Substitutions in a minibinder against an Eggerthellaceae oxidoreductase

The target is an oxidoreductase from Eggerthellaceae, or possibly one domain of it.

Target sequence: MENIGMLIDYEWCSGCHSCEVACQMEHGLPVGQTGISVHTVGPWEIAEDNWQYTHLALPTKQCTGCVTRRAKGKLASCAHHCQSKCLQVGPLEDLMAELSNKPSQALFFIQQL

Starting binder: DPYNYTLDLRKKGDRYLPIAKSKDGKPMPIIFTKSEKLILEILYVLNPGKSADEIRKIVREAVEKVKQNQ

In silico complex, binder last:
Amino acid sequence: MENIGMLIDYEWCSGCHSCEVACQMEHGLPVGQTGISVHTVGPWEIAEDNWQYTHLALPTKQCTGCVTRRAKGKLASCAHHCQSKCLQVGPLEDLMAELSNKPSQALFFIQQL
Amino acid sequence: DPYNYTLDLRKKGDRYLPIAKSKDGKPMPIIFTKSEKLILEILYVLNPGKSADEIRKIVREAVEKVKQNQ
């Protein structure tokens, strides 16, 4: 079984929640359940003119890696519906190589959620 | 509430590899990032029973252990 990762670049995430809805519709999940959830951290001031206000999309234990879509050569549903193109789902080793020096990237190992 | 995680960090090259478990043994997601700030933000979301200051202390202590062990 391949190791599946989700690479998220939070610099561009607007907190729009489209990824949540896309996952629910793709997998027939009921209201209140999704394979990716978006959280807001803040707002509060850390220091003068330095604010904590970020949106964190985090995969949940219900994420399957969208293997059915990806087997057909399509993007995972969350990545497909992300207009900021801040989500990638694919082989963990490939995404590990994509992880950069950018300050706001995280890679999640989906099977270890 | 089981969200009282102990945090262990590994550094592999220029990347932090947080490995954490709650004190009751539940695994935390495996997350790879180069950003200490992002680890703090993620742990804040994952520990709704802890204040931001408590989470900052946990992350700071874990980072210091990595520095001392390198």

All structures and outcomes here are predictions from a model, and none has been checked by experiment.

Q: What does P18G/P27N do, in the binder's second and third strands?

A: Predicted binding is greatly improved, and this mutant becomes the running best. Neither proline held the target; G18 makes no contact either, and N27 only grazes target K61. Elsewhere, binder R15 gains a hydrogen bond to the backbone of target S100. Proline lacks a backbone NH, so removing it may help the strands form, but the two substitutions cannot be credited separately.

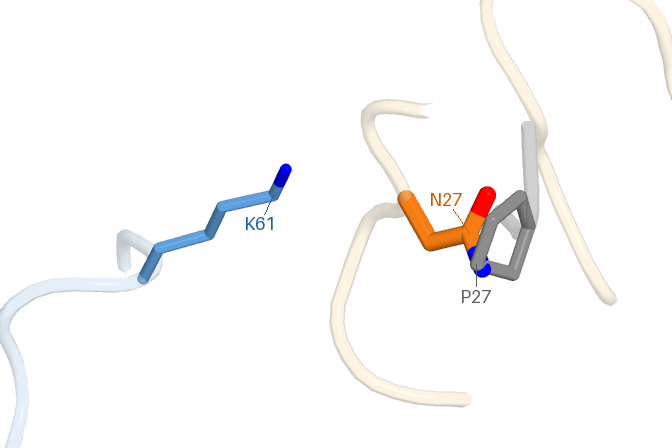
P27N beside target K61, with the old side chain gray, the new one orange and target residues blue. Each close-up shows one of several predicted models, with close polar atoms joined by dashes; the description keeps to bonds found in a majority of the models.

Q: What about L17K/K34E, in the second strand and the loop after the third?

A: Predicted affinity is far lower. Position 17 loses a faint contact with target F109, and E34 gives up target N101 to brush P103. Binder I30 loses its backbone hydrogen bond to target F109 while I31 gains one to target L107, suggesting that the strand pairing shifts.

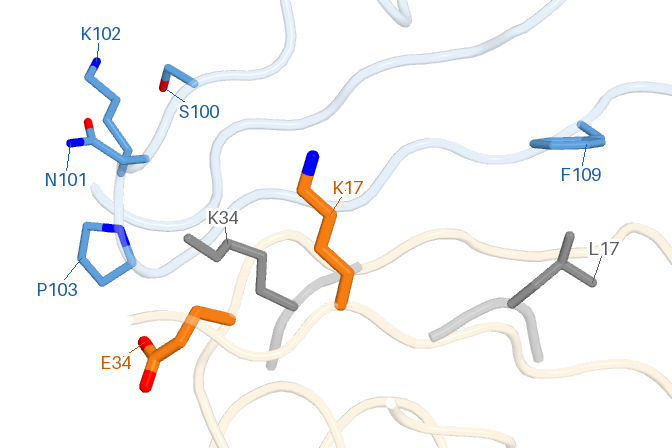
L17K/K34E with target S100 to P103 and F109.

Q: How does M28W/V45Q fare, in the third strand and first helix?

A: By the model it is much less likely to bind, and it has no reliable placement on the target. M28 had rested on target F108, and V45 on target H39 and L58. Either a bulky indole or a polar amide could disturb those contacts.

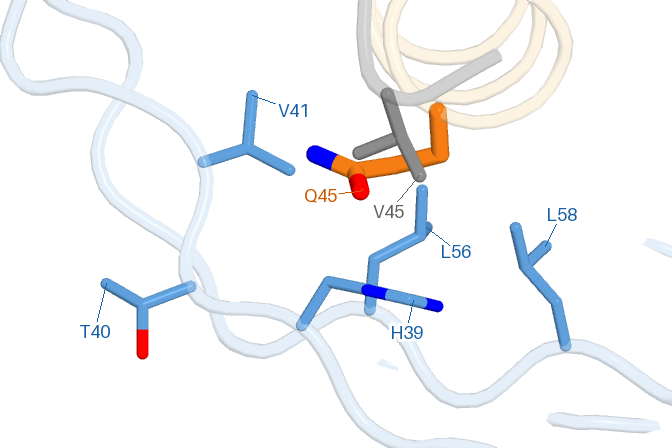
V45Q with target H39, T40, V41, L56 and L58.

Q: And M28L/F32W, both in the third strand?

A: The modelled interface deteriorates sharply. L28 lets go of target F108. W32 keeps the backbone bond to target L107 and touches M96 and L107, but loses L99 and F109. Tryptophan may be too large for this hydrophobic patch, though M28L could share the blame.

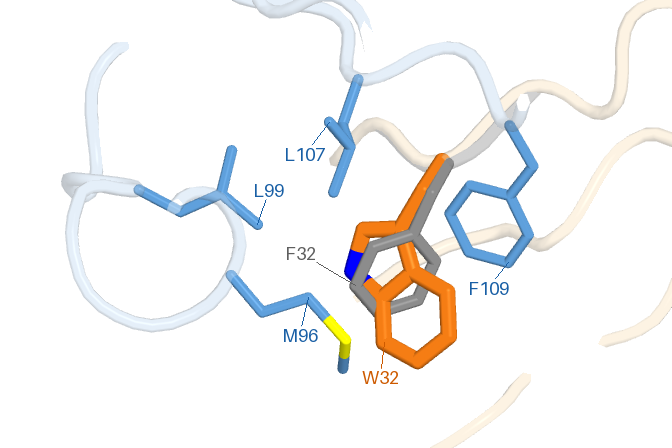
F32W with target M96, L99, L107 and F109.

Q: What comes of P29V/L40E, in the third strand and first helix?

A: Predicted affinity is higher, and the running best now carries both. Where P29 touched target P59 and I110, V29 lies against F108, and binder K37 gains a hydrogen bond to target Q52. Position 40 stays off the target. Valine suits a strand and glutamate an exposed helix face, so either may help.

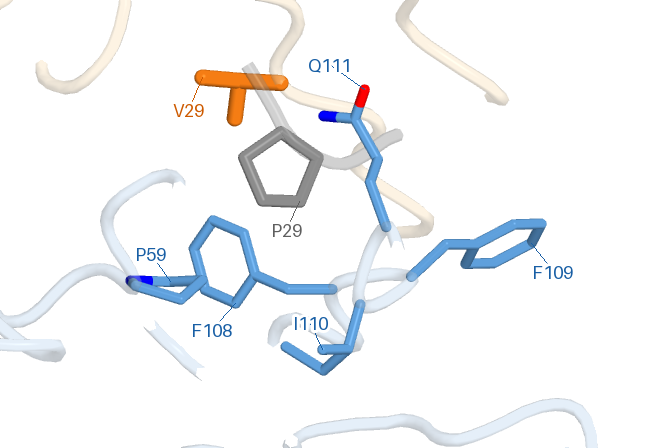
P29V with target P59 and F108 to Q111.

Q: What follows from R15N/L38K, in the second strand and first helix?

A: Predicted binding is severely reduced, and the model cannot place the binder with confidence. R15 had touched target L99 and bonded to the S100 backbone, while L38 sat against target Y10 and S104. Asparagine may be too short for the first role, and lysine may bury a charge in the second.

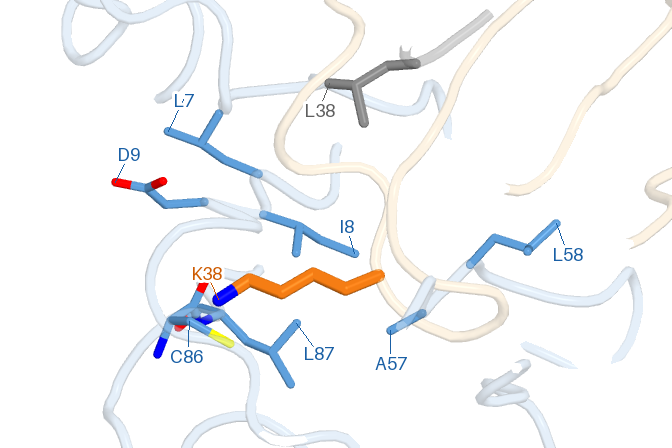
L38K, laid onto the earlier design's pose, with target L7, I8, D9, A57, L58, C86 and L87.

Q: How does the loop between the third strand and first helix take K34V/S35P?

A: The model finds this mutant far less likely to bind. V34 loses the packing and hydrogen bond that lysine made with target N101, and P35 hardly reaches target P103. The backbone bond from binder I30 to target F109 also goes, so a stiffer loop may be pulling on the strand.

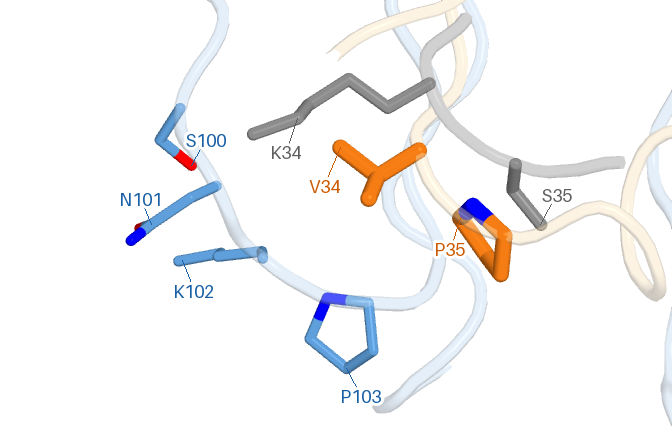
K34V/S35P with target S100 to P103.

Q: What happens with L17N/E41G, in the second strand and first helix?

A: Predicted binding is essentially unchanged, so the running best stays. N17 leaves target F109. G41 loses glutamate's hydrogen bonds to target Q52 and T54 and most of its packing. The contacts do not explain why so much loss costs so little.

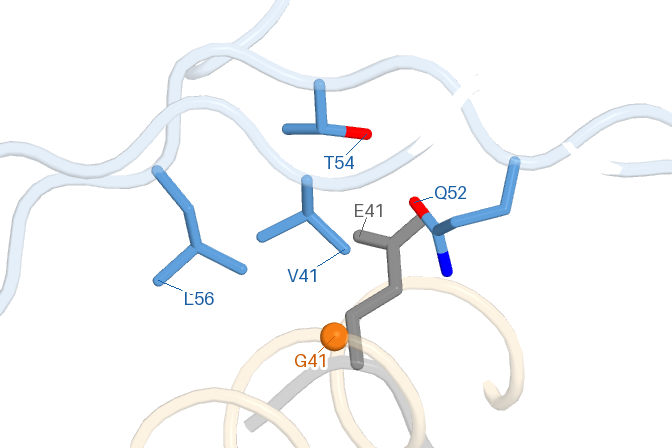
E41G with target V41, Q52, T54 and L56.

Q: What does the third strand make of M28Y/F32V?

A: Predicted affinity stays about level. Y28 only skims target Q111, which methionine had leaned on. V32 retains target M96 and L99 and the backbone bond to L107, and adds F109. An aromatic ring seems unnecessary at 32.

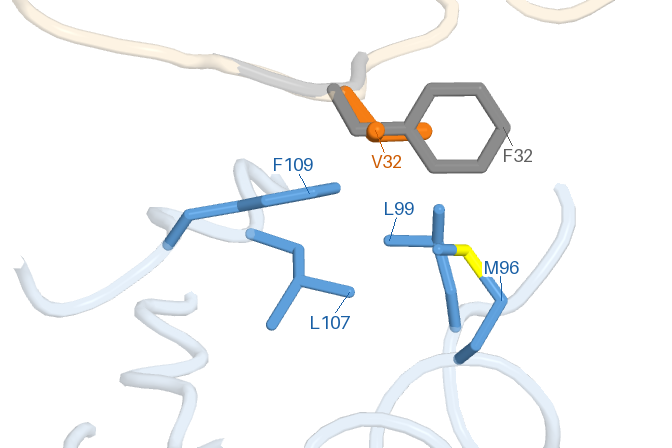
F32V with target M96, L99, L107 and F109.

Q: And K26R/V29A, in the third strand and the loop before it?

A: The modelled interface holds steady. Arginine, like lysine, just brushes target K61, while the smaller A29 no longer reaches target F108. That contact appears dispensable.

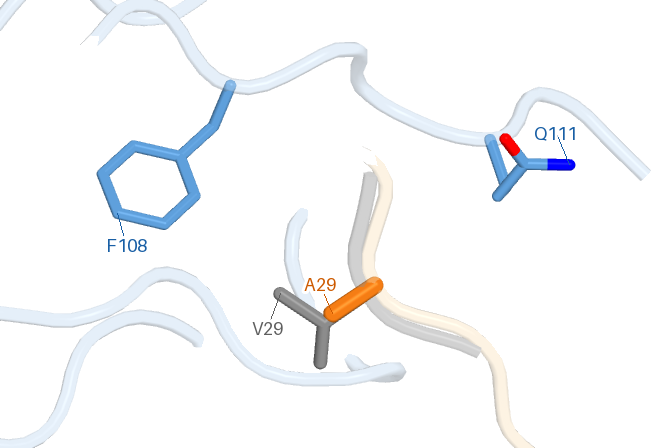
V29A with target F108 and Q111.

Q: What is the effect of R15K/L17Q, both in the second strand?

A: By the model, the mutant is about as likely to bind. K15 loses the hydrogen bond to target S100 but lies along M96, L99 and S100, so a long basic side chain may be enough. Q17 drops target F109, again suggesting that leucine is optional here.

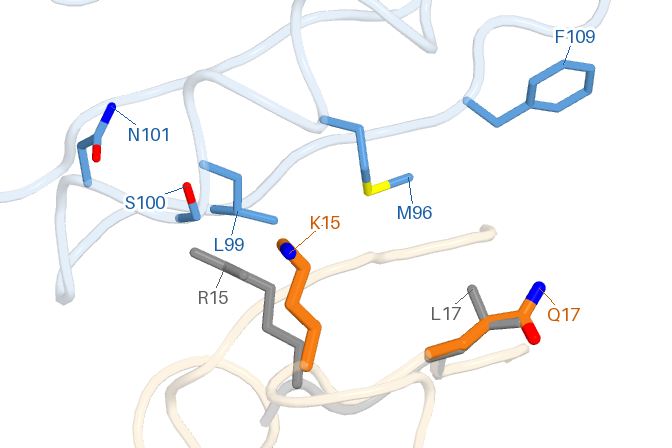
R15K/L17Q with target M96, L99, S100, N101 and F109.

Q: What does I31H do on its own, in the third strand?

A: The modelled interface improves, and H31 joins the running best. Both side chains rest on target F108; binder V29 now also reaches target L58, while a few other contacts lapse. The flat imidazole may fit the phenyl ring better, although the contacts alone do not show why.

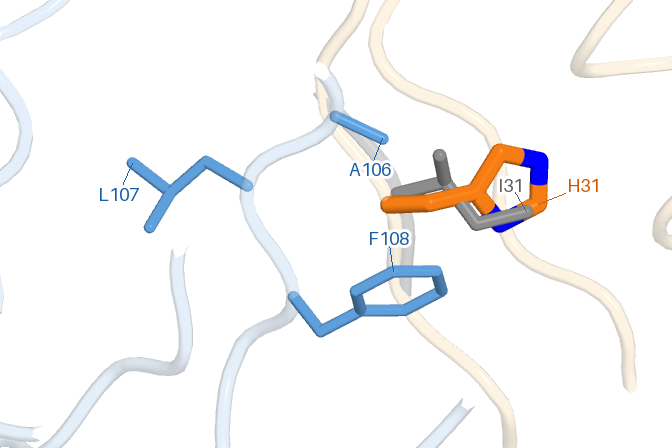
I31H with target A106, L107 and F108.

Q: What about N27E, early in the same strand?

A: Predicted affinity falls steeply. Glutamate might be expected to pair with target K61, but it only grazes it, as asparagine did. Binder V29 loses target L58 and binder K34 loses packing with target N101, hardly enough to explain the drop. Asparagine may support the local backbone shape.

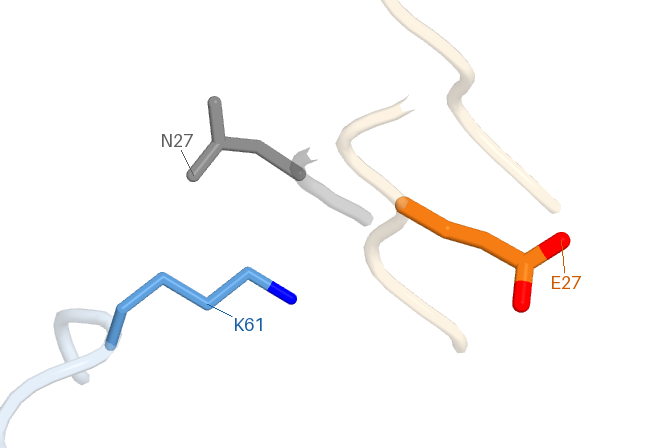
N27E near target K61, with the old binder laid onto the new pose.

Q: How does K26Q fare, in the adjoining loop?

A: Predicted binding is unchanged. Both residues have only marginal contact with target K61, so the positive charge seems to matter little.

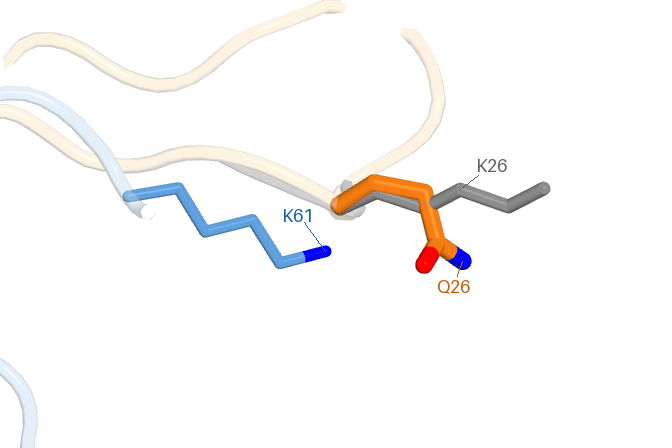
K26Q near target K61.

Q: What does I42L bring to the first helix?

A: There is no clear shift in predicted affinity. Leucine keeps target L56 and F108 and adds L58, while binder V29 loses L58 and binder K37 its bond to target Q52. This hydrophobic site seems to accept either isomer.

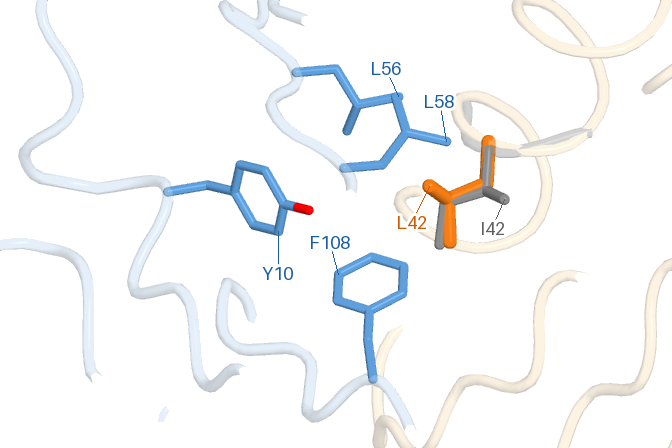
I42L with target Y10, L56, L58 and F108.

Q: And F32L/L38I, in the third strand and first helix?

A: The modelled interface is about as good as before. L32 trades target M96 and L99 for packing with L107 and keeps its backbone bond. I38 holds target Y10 and S104 but loses Q105. Both remain hydrophobic, which may be why they are tolerated.

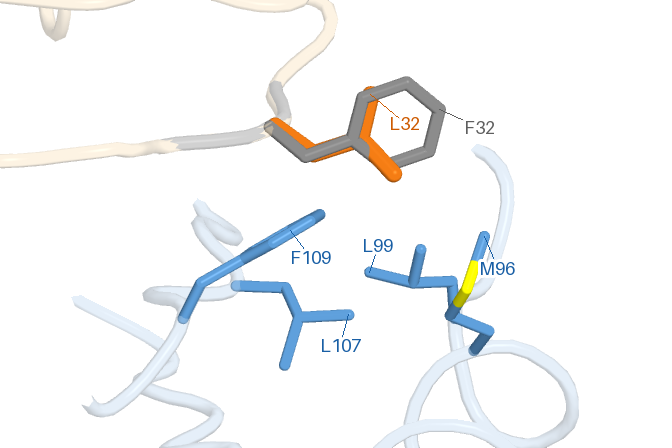
F32L with target M96, L99, L107 and F109.

Q: What results from H31I/L46V, in the third strand and first helix?

A: Predicted binding is reduced. I31 touches target A106 as well as F108, and position 46 stays at the fringe of target L58. Binder K37 loses its bond to target Q52. The result fits the earlier preference for histidine, though L46V may contribute.

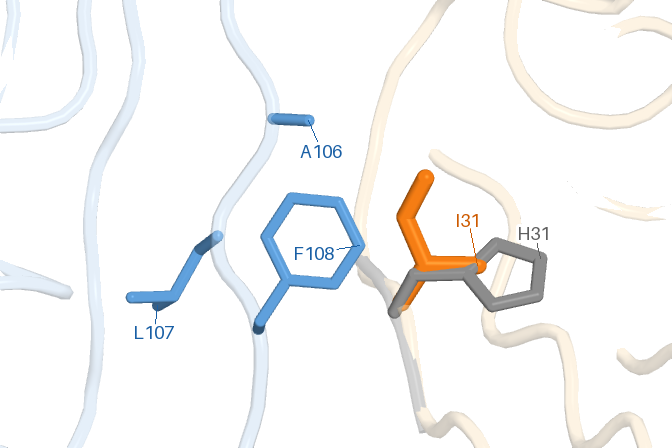
H31I with target A106, L107 and F108.

Q: What about H31L/Y44F, in the same strand and helix?

A: This mutant is less likely to bind, by the model. L31 still meets target F108, and F44 still meets target V41 and W44, so their contacts do not explain the loss. The missing imidazole is a plausible cause, but tyrosine's hydroxyl is removed too.

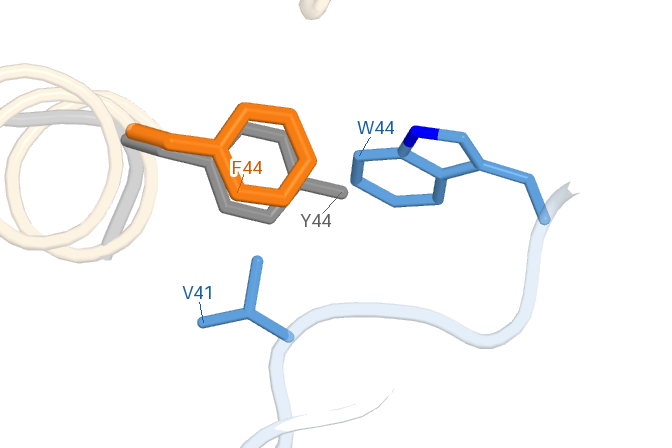
Y44F with target V41 and W44.

The best design overall carries P18G/P27N/P29V/I31H/L40E. It is predicted to bind far better than the start, with a confidently modelled interface.

Final binder: DPYNYTLDLRKKGDRYLGIAKSKDGKNMVIHFTKSEKLIEEILYVLNPGKSADEIRKIVREAVEKVKQNQ

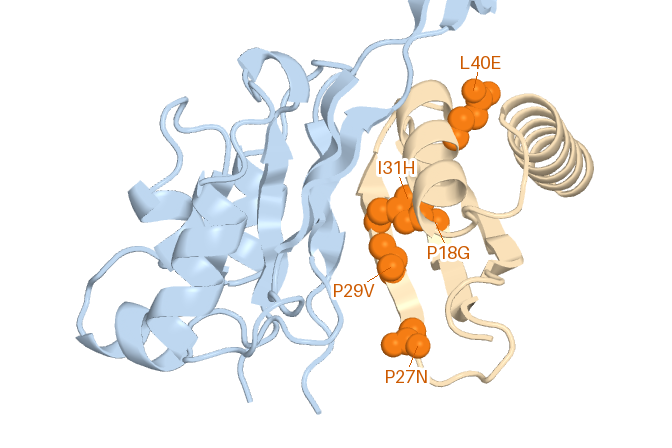
The final complex, with the target pale blue, the binder pale orange and side chains that differ from the start as orange spheres.

What the predictions favor is a binder strand paired with the target's, through backbone bonds from binder I30, F32 and T33 to target F109, L107 and Q105. Along it they favor asparagine at 27, histidine at 31 against target F108, and phenylalanine or a smaller hydrophobic residue at 32. Beside target L99 to P103, they favor a long basic side chain at binder 15 and the original K34 and S35.

In the helix, they favor aliphatic residues at 38, near target Y10, and at 42 and 45, near target L56, with Y44 against target V41 and W44. Binder positions 17, 26 and 41 appear more forgiving, and G18, V29 and E40 are worth keeping, though none was shown to help alone. The clearest thing to avoid is glutamate at 27. Tryptophan at 28 or 32, a charged or polar residue at 38 or 45, and glutamate, valine or proline in the 34–35 loop are also suspect, but each was tried only as part of a pair.